Side-chain replacements in a minibinder against a bacterial transcriptional repressor

The target is a bacterial transcriptional repressor: MERSTRQRRAIREAFLEADRPLSPQEVLELAKKRVPSLGLATVYRTLKGLVEEGFLTPVALPGEPPRYERAGRGHHHHFLCRHCGRVYELFGCDLLESALPPGFQAEGHEVTVYGRCPECYSQAG

The starting minibinder is: PLAKLIELLEKALESPYPQYVHNVMMFVADNFDPDSPETKALVARLEEIQAAIKARLEAERRANQ

Here is the predicted structure of the unmutated complex.
């Protein structure tokens, strides 16, 4: 059906344009620019399908609803703005390996940085 | 599907984390017609609940600082 194809395409385009993790509500807001009739329930169903086919990966954030980002982006971490709720990807920052005590071997890590994004920081003043 | 929905809702209410409400939303979207007025109303209500849980967790974080 052409309608569901347009909805799925609009949601995929939202992720390509934003180039960052998105909440379902952010996906809705971006995709409605192309498909004004799009509803939140359809966004949730489509996100599930896009994860199942490997286009998206869910992002778990402590104390927050999950976000979604494009799969295959390599090892990275996340920044959460606590004022607007936007999440950003942080690449190339593996600072904690040098802090391990002698003889400790890391098998993985997850880093979430919390703060204010540039938009919210300029408004806090 | 109704019995499972109630189970998921009870879990979200007993340990109110936004992830549990998100899981309910995913279940609703997967099992009910997304275009029906009932589904739209349910998802809207779930979004309100998730926002309330997040606001409470933020208030608790500030109180513990």

Every structure and binding effect here is a computed estimate, presumably reasonable but never measured.

Variant 1. We put phenylalanine in place of the binder's Pro18, which rests against the target's Gly63, Glu64 and Pro65 loop. In the prediction, this looks like neither a better nor a worse binder, so we keep the starting design. The ring meets the same residues, while the binder's Gln19 loses the target's Pro66. Extra bulk alone seems to buy little.

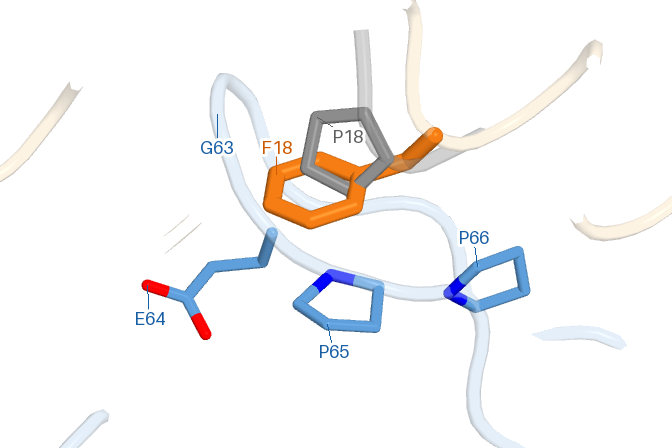
Phenylalanine (orange) in place of Pro18 (gray), beside target residues Gly63 to Pro66 (blue). These views use one predicted model apiece and draw its polar contacts as dashes; only those that persist from model to model count as bonds in the text.

Variant 2. Next comes phenylalanine in place of both Met26 and Gln50, with tyrosine in place of Phe32. Met26 touches the target's Tyr44 and Lys48, Gln50 its Pro65, and the Phe32 backbone hydrogen-bonds to its Arg45. Predicted binding goes down. The backbone bond survives, but Phe26 loses Lys48 and Phe50 finds no steady partner. Rigid rings may fit less well than the flexible originals.

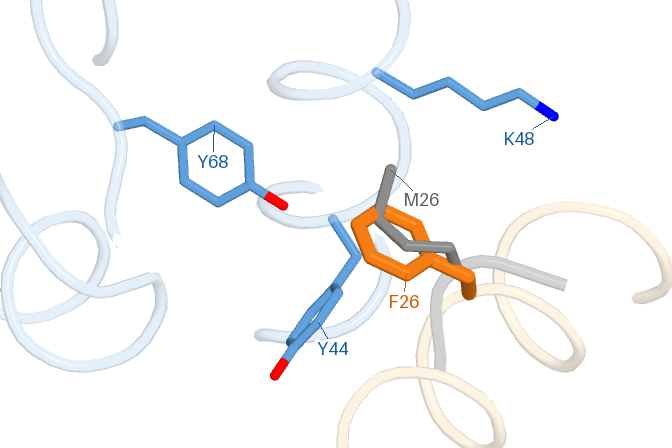
Phenylalanine in place of Met26, near the target's Tyr44, Lys48 and Tyr68.

Variant 3. We try tyrosine in place of Pro18, on that same target loop, and glutamate in place of Asp35, which forms a salt bridge with the target's Arg3. The model flags this as probably looser than the best design so far. Tyr18 keeps the loop contacts, but Glu35 only grazes Arg3. That bridge may need the shorter acid.

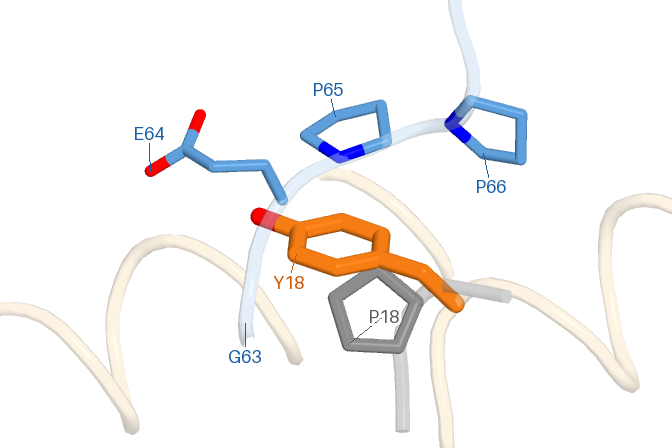
Tyrosine in place of Pro18, beside the target's Gly63 to Pro66.

Variant 4. Here we have phenylalanine in place of Pro18, glutamate in place of Asp30, which pairs with the target's Lys48, and leucine in place of Glu47, which skims its Gln25 and Leu40. Predicted binding rises, and we carry all three forward. Leu47 settles against both neighbors, while Glu30 touches Lys48 without the salt bridge. Since Phe18 alone was neutral, hydrophobic packing by Leu47 is a plausible but unisolated cause.

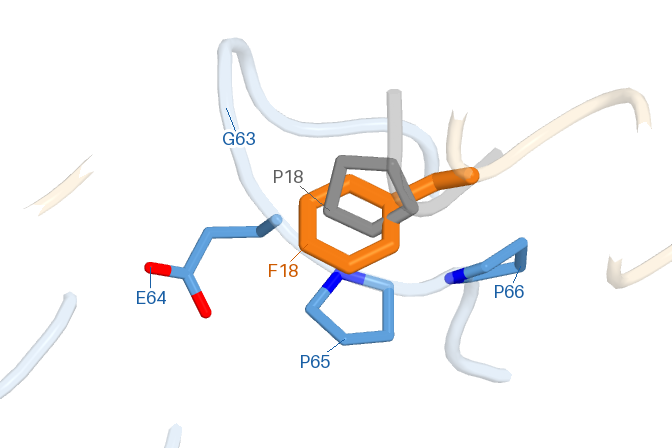
Phenylalanine in place of Pro18, with the target's Gly63 to Pro66.

Variant 5. We combine phenylalanine in place of Met26 and Gln50, contacts of the target's Tyr44, Lys48 and Pro65, with glycine in place of Ala29, which sits against its Ala41, Tyr44 and Arg45. The binder is now expected to bind much less readily. Phe26 keeps its partners, Phe50 has none that last, and Gly29 hardly reaches the target. Glycine removes a methyl group and may also loosen the helix.

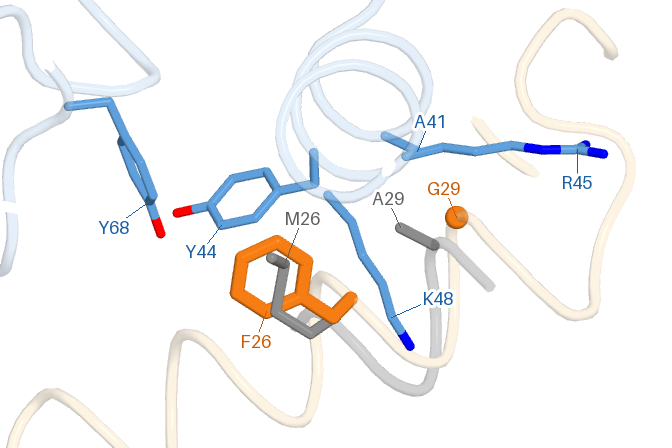
Phenylalanine in place of Met26 and glycine in place of Ala29, near the target's Tyr44, Arg45 and Lys48.

Variant 6. Now isoleucine goes in place of Ala29, glycine in place of Glu30 and methionine in place of Leu47. The originals touch the target's helix around Tyr44, its Lys48, and its Gln25 and Leu40, respectively. With these included, the binder is predicted to fall far short of the best design so far. No reliable bound arrangement emerges, so crowding at position 29 is only a guess.

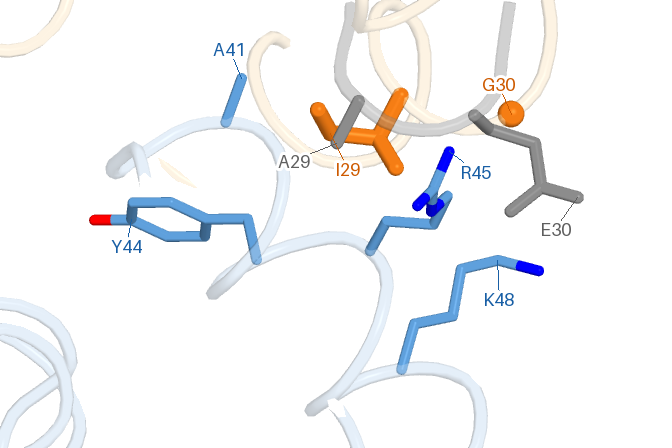
Isoleucine in place of Ala29 and glycine in place of Glu30, near the target's Tyr44, Arg45 and Lys48.

Variant 7. We put leucine in place of Ala12, in the first helix, with no steady target contact. This looks like a better binder in the prediction, and we keep it. Leu12 makes no steady contact either. Elsewhere, the binder's Gln50 gains a hydrogen bond to the target's Gln25, and its Lys54 loses a salt bridge to the target's Glu64. The effect seems indirect, perhaps through the binder's own packing.

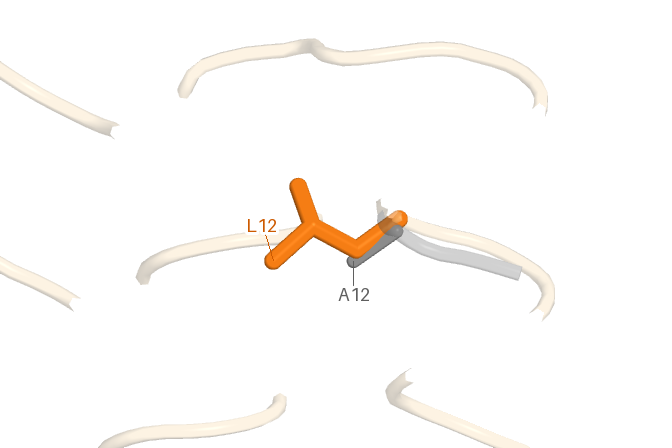
Leucine in place of Ala12, with no target residue close enough to draw.

Variant 8. We try leucine in place of Phe18, on the target's Gly63 loop, glutamine in place of Leu47, against its Gln25 and Leu40, and aspartate in place of Arg61, beside its like-charged Arg82. Predicted binding goes down sharply. The complex is too uncertain to read, but relieving a charge repulsion evidently fails to rescue this combination.

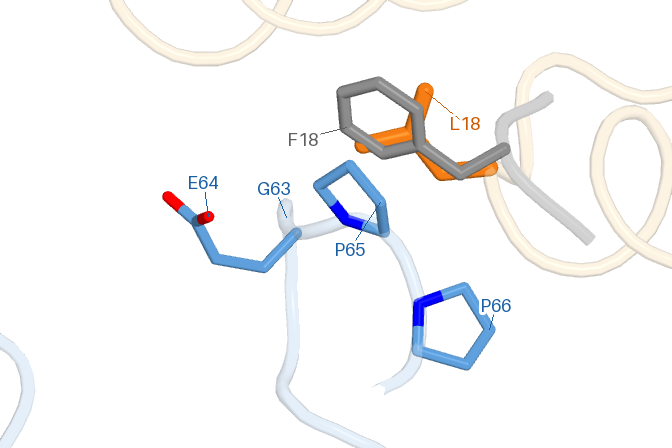
Leucine in place of Phe18, beside the target's Gly63 to Pro66.

Variant 9. Phenylalanine goes in place of Gln19, which brushes the target's Pro66, and aspartate in place of Ala29, which nestles against its Ala41, Tyr44 and Arg45. The model marks this as probably far looser. It cannot place the binder with confidence. As with isoleucine, position 29 may lack room, and burying a charge would add to the cost.

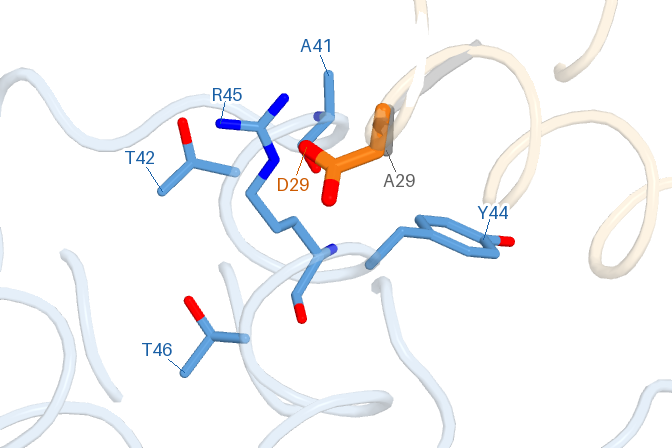
Aspartate in place of Ala29, overlaid on the earlier pose near the target's Ala41, Tyr44 and Arg45.

Variant 10. We put tyrosine in place of Phe18 and isoleucine in place of Leu47, at the target's Gly63 loop and Leu40, plus phenylalanine in place of His22, which touches its Tyr44 and Pro66 and hydrogen-bonds to its Tyr68. Computed binding falls steeply, with no dependable pose. Phenylalanine cannot make that hydrogen bond, one possible cause among several.

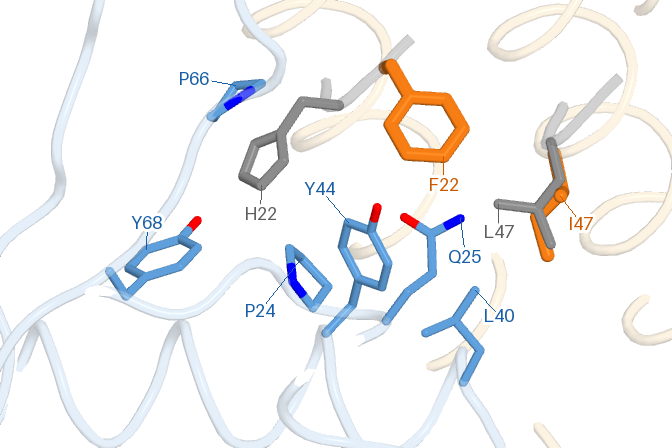
Phenylalanine in place of His22 and isoleucine in place of Leu47, overlaid on the earlier pose near the target's Leu40, Tyr44 and Tyr68.

Variant 11. Here aspartate goes in place of Phe18, next to the target's Glu64, and glutamine in place of Leu47, next to its Leu40. The binder is predicted to bind far less readily. Its placement is unresolved, but two hydrophobic contacts have turned polar, and Asp18 could repel Glu64.

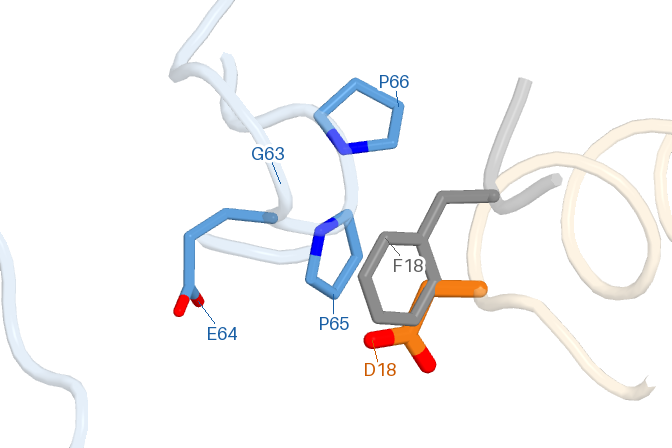
Aspartate in place of Phe18, beside the target's Gly63 to Pro66.

Variant 12. We try isoleucine in place of Phe18, on the Gly63 loop, aspartate in place of Glu30, now salt-bridged to the target's Lys48, and glutamate in place of Gln50, hydrogen-bonded to its Gln25. This set is expected to underperform the best design so far by a wide margin. Asp30 keeps the bridge, but Ile18 loses Gly63 and Glu50 loses the hydrogen bond, making those two the likelier causes.

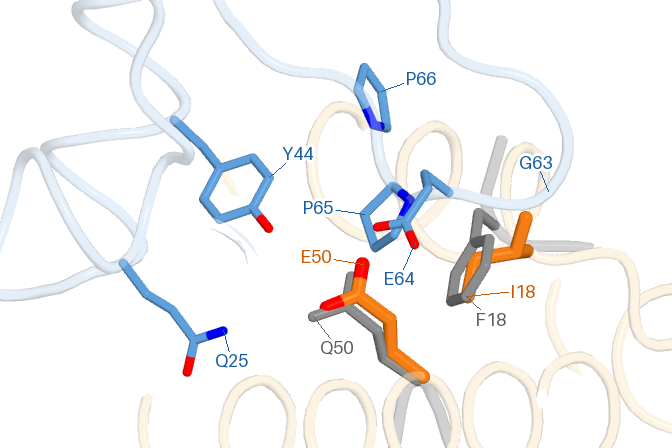
Isoleucine in place of Phe18 and glutamate in place of Gln50, near the target's Gln25 and Gly63 to Pro66.

Variant 13. We restore aspartate in place of Glu30, the partner of the target's Lys48, and glutamate in place of Leu47, which touches its Gln25 and Leu40. The prediction looks like a much worse binder. The salt bridge holds, but the target's Gln25 loses both position 47 and its hydrogen bond with the binder's Gln50. This strengthens the case for leucine, although two residues change.

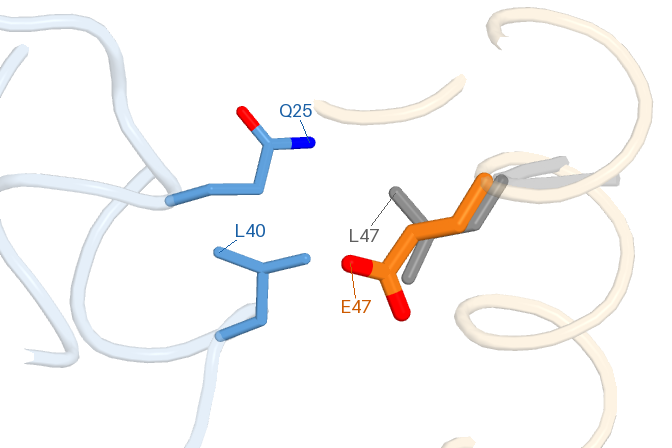
Glutamate in place of Leu47, near the target's Gln25 and Leu40.

Variant 14. Next are aspartate in place of Phe18, arginine in place of Gln50 and lysine in place of Arg61. The originals meet the target's Gly63 loop, Gln25 and Pro65, and Arg82, respectively. Predicted binding goes a long way down. None of the new residues holds a steady contact, and the binder's His22 loses its bond to the target's Tyr68, suggesting a shifted interface.

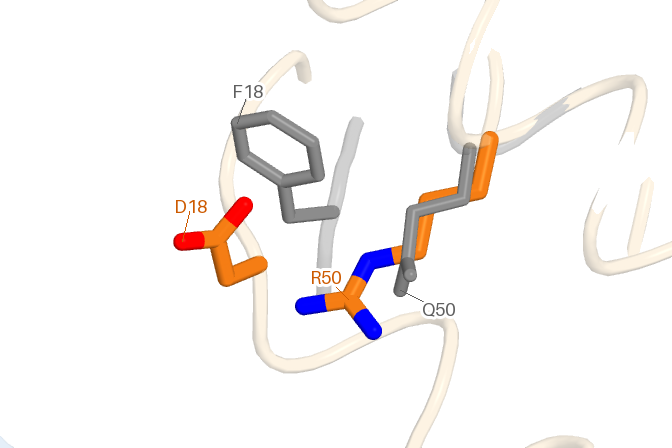
Aspartate in place of Phe18 and arginine in place of Gln50, with the old binder overlaid on the new pose and no target residue close enough to draw.

Variant 15. We put lysine in place of His22, tyrosine in place of Glu30 and glutamate in place of Arg61, whose partners include the target's Tyr68, Lys48 and Arg82, respectively. The model flags this as probably much looser and offers no trustworthy complex. Giving up both the histidine ring and the salt bridge may outweigh any benefit near Arg82.

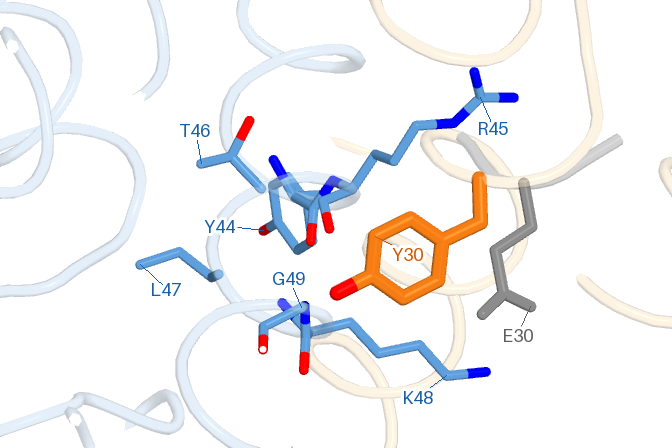
Tyrosine in place of Glu30, overlaid on the earlier pose near the target's Tyr44 to Gly49.

Variant 16. We try aspartate in place of Asn31, which has no steady contact, lysine in place of Gln50, bonded to the target's Gln25, and asparagine in place of Arg61, beside its Arg82. Predicted binding falls heavily. The pose is too uncertain to explain why, though losing the Gln50 amide may contribute.

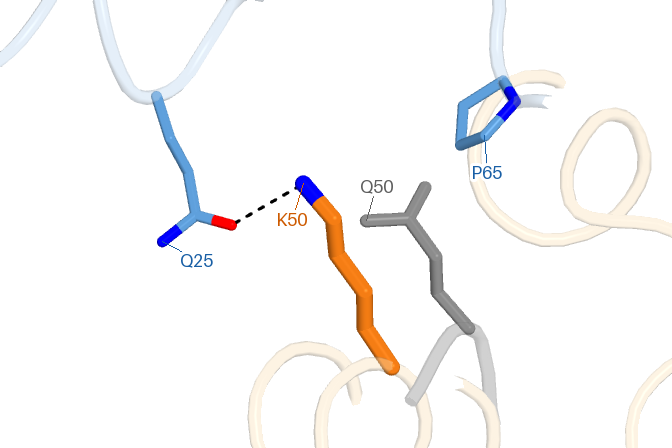
Lysine in place of Gln50, near the target's Gln25 and Pro65.

Variant 17. Aspartate goes in place of Asn23, which has no steady contact, and asparagine in place of Pro34, a loop residue grazing the target's Ala41 and Thr42. The binder is now predicted to bind more readily, and we keep both. Asn34 lies against Ala41 and hydrogen-bonds to the target's Arg45, which loses its bond to the binder's Ala29 backbone. A polar partner plausibly suits that arginine, though Asp23, still without steady contacts, could help indirectly.

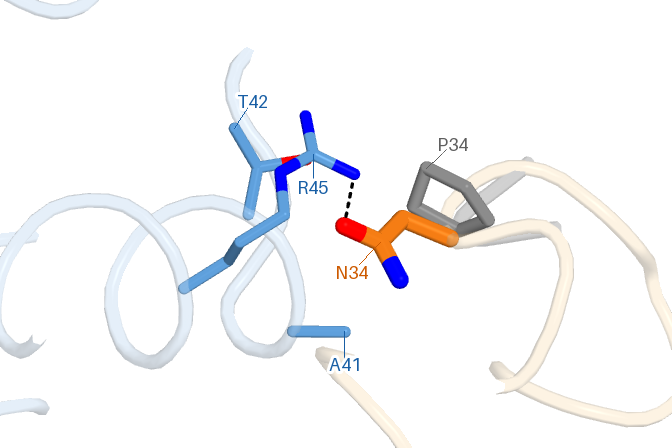
Asparagine in place of Pro34, near the target's Ala41, Thr42 and Arg45.

Variant 18. We put valine in place of Met26, which spans the target's Tyr44 and Lys48, and asparagine in place of Leu47, against its Gln25 and Leu40. With these included, the binder is expected to trail the best design so far considerably. Val26 loses Tyr44, Asn47 loses Gln25, and the binder's Gln50 loses its hydrogen bond. Both replacements may lack the necessary reach.

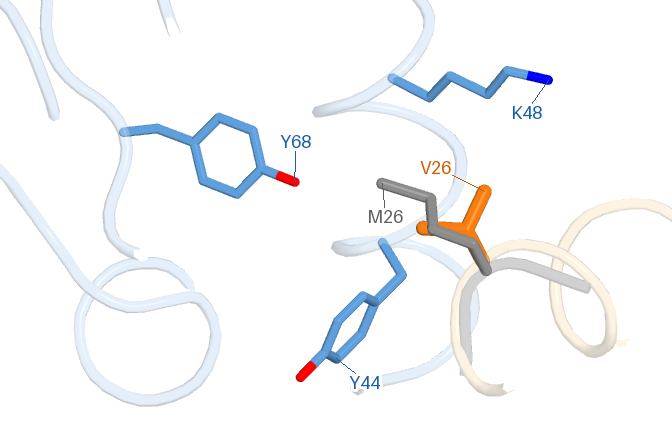
Valine in place of Met26, near the target's Tyr44, Lys48 and Tyr68.

Variant 19. We try methionine in place of Val43, which touches the target's Leu40, and leucine in place of Gln50, which meets its Gln25 and Pro65. This looks like a far worse binder in the prediction. Met43 also reaches the target's Ala41 and Tyr44, but Leu50 holds no steady contact. Broader packing apparently cannot make up for the glutamine, or itself crowds the interface.

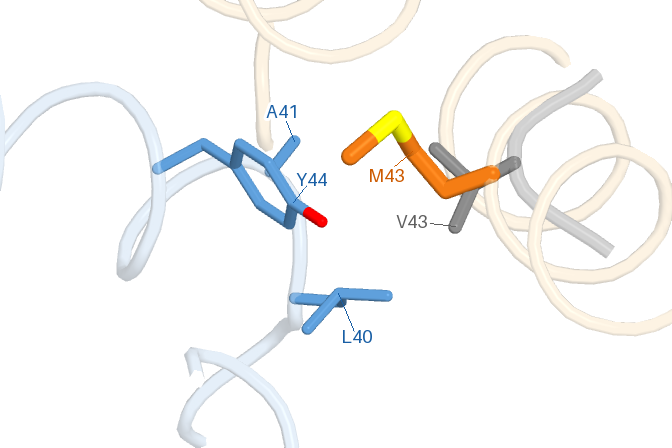
Methionine in place of Val43, near the target's Leu40, Ala41 and Tyr44.

The best design overall is variant 17, predicted to bind far better than the start, with a confidently modelled interface. It carries Leu12, Phe18, Asp23, Glu30, Asn34 and Leu47: PLAKLIELLEKLLESPYFQYVHDVMMFVAENFDNDSPETKALVARLLEIQAAIKARLEAERRANQ

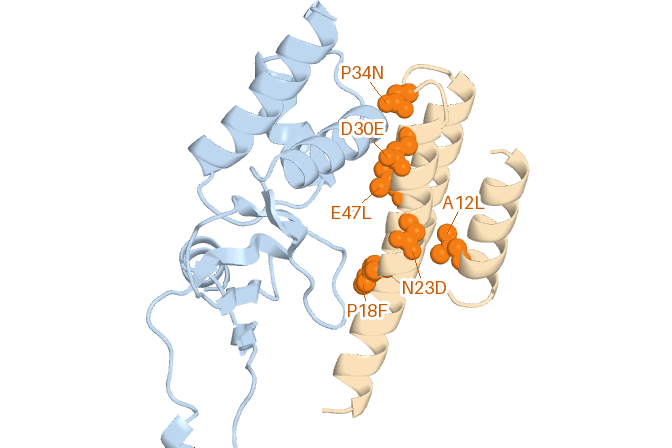
The final complex, target pale blue and binder pale orange, with changed side chains as orange spheres.

So what does this target want? Around its Tyr44, the predictions favor a binder with flexible methionines at 25 and 26, a small alanine at 29, and His22 bonding to the target's Tyr68. Its Leu40 takes the binder's hydrophobic Val43 and Leu47, its Gln25 takes the amide of Gln50, and its Gly63 loop accommodates Phe18. Its basic Lys48, Arg45 and Arg3 pair with the binder's Glu30, Asn34 and Asp35, respectively. Leucine at 12 helps without steadily touching the target.

The predictions disfavor polar residues at 47, aspartate at 18, and the replacements tried at 22, 26, 29 and 50. No variant changing the binder's Arg61 fares well either, despite its like-charged neighbor. These warnings all come from combined replacements, so none is established for a single position.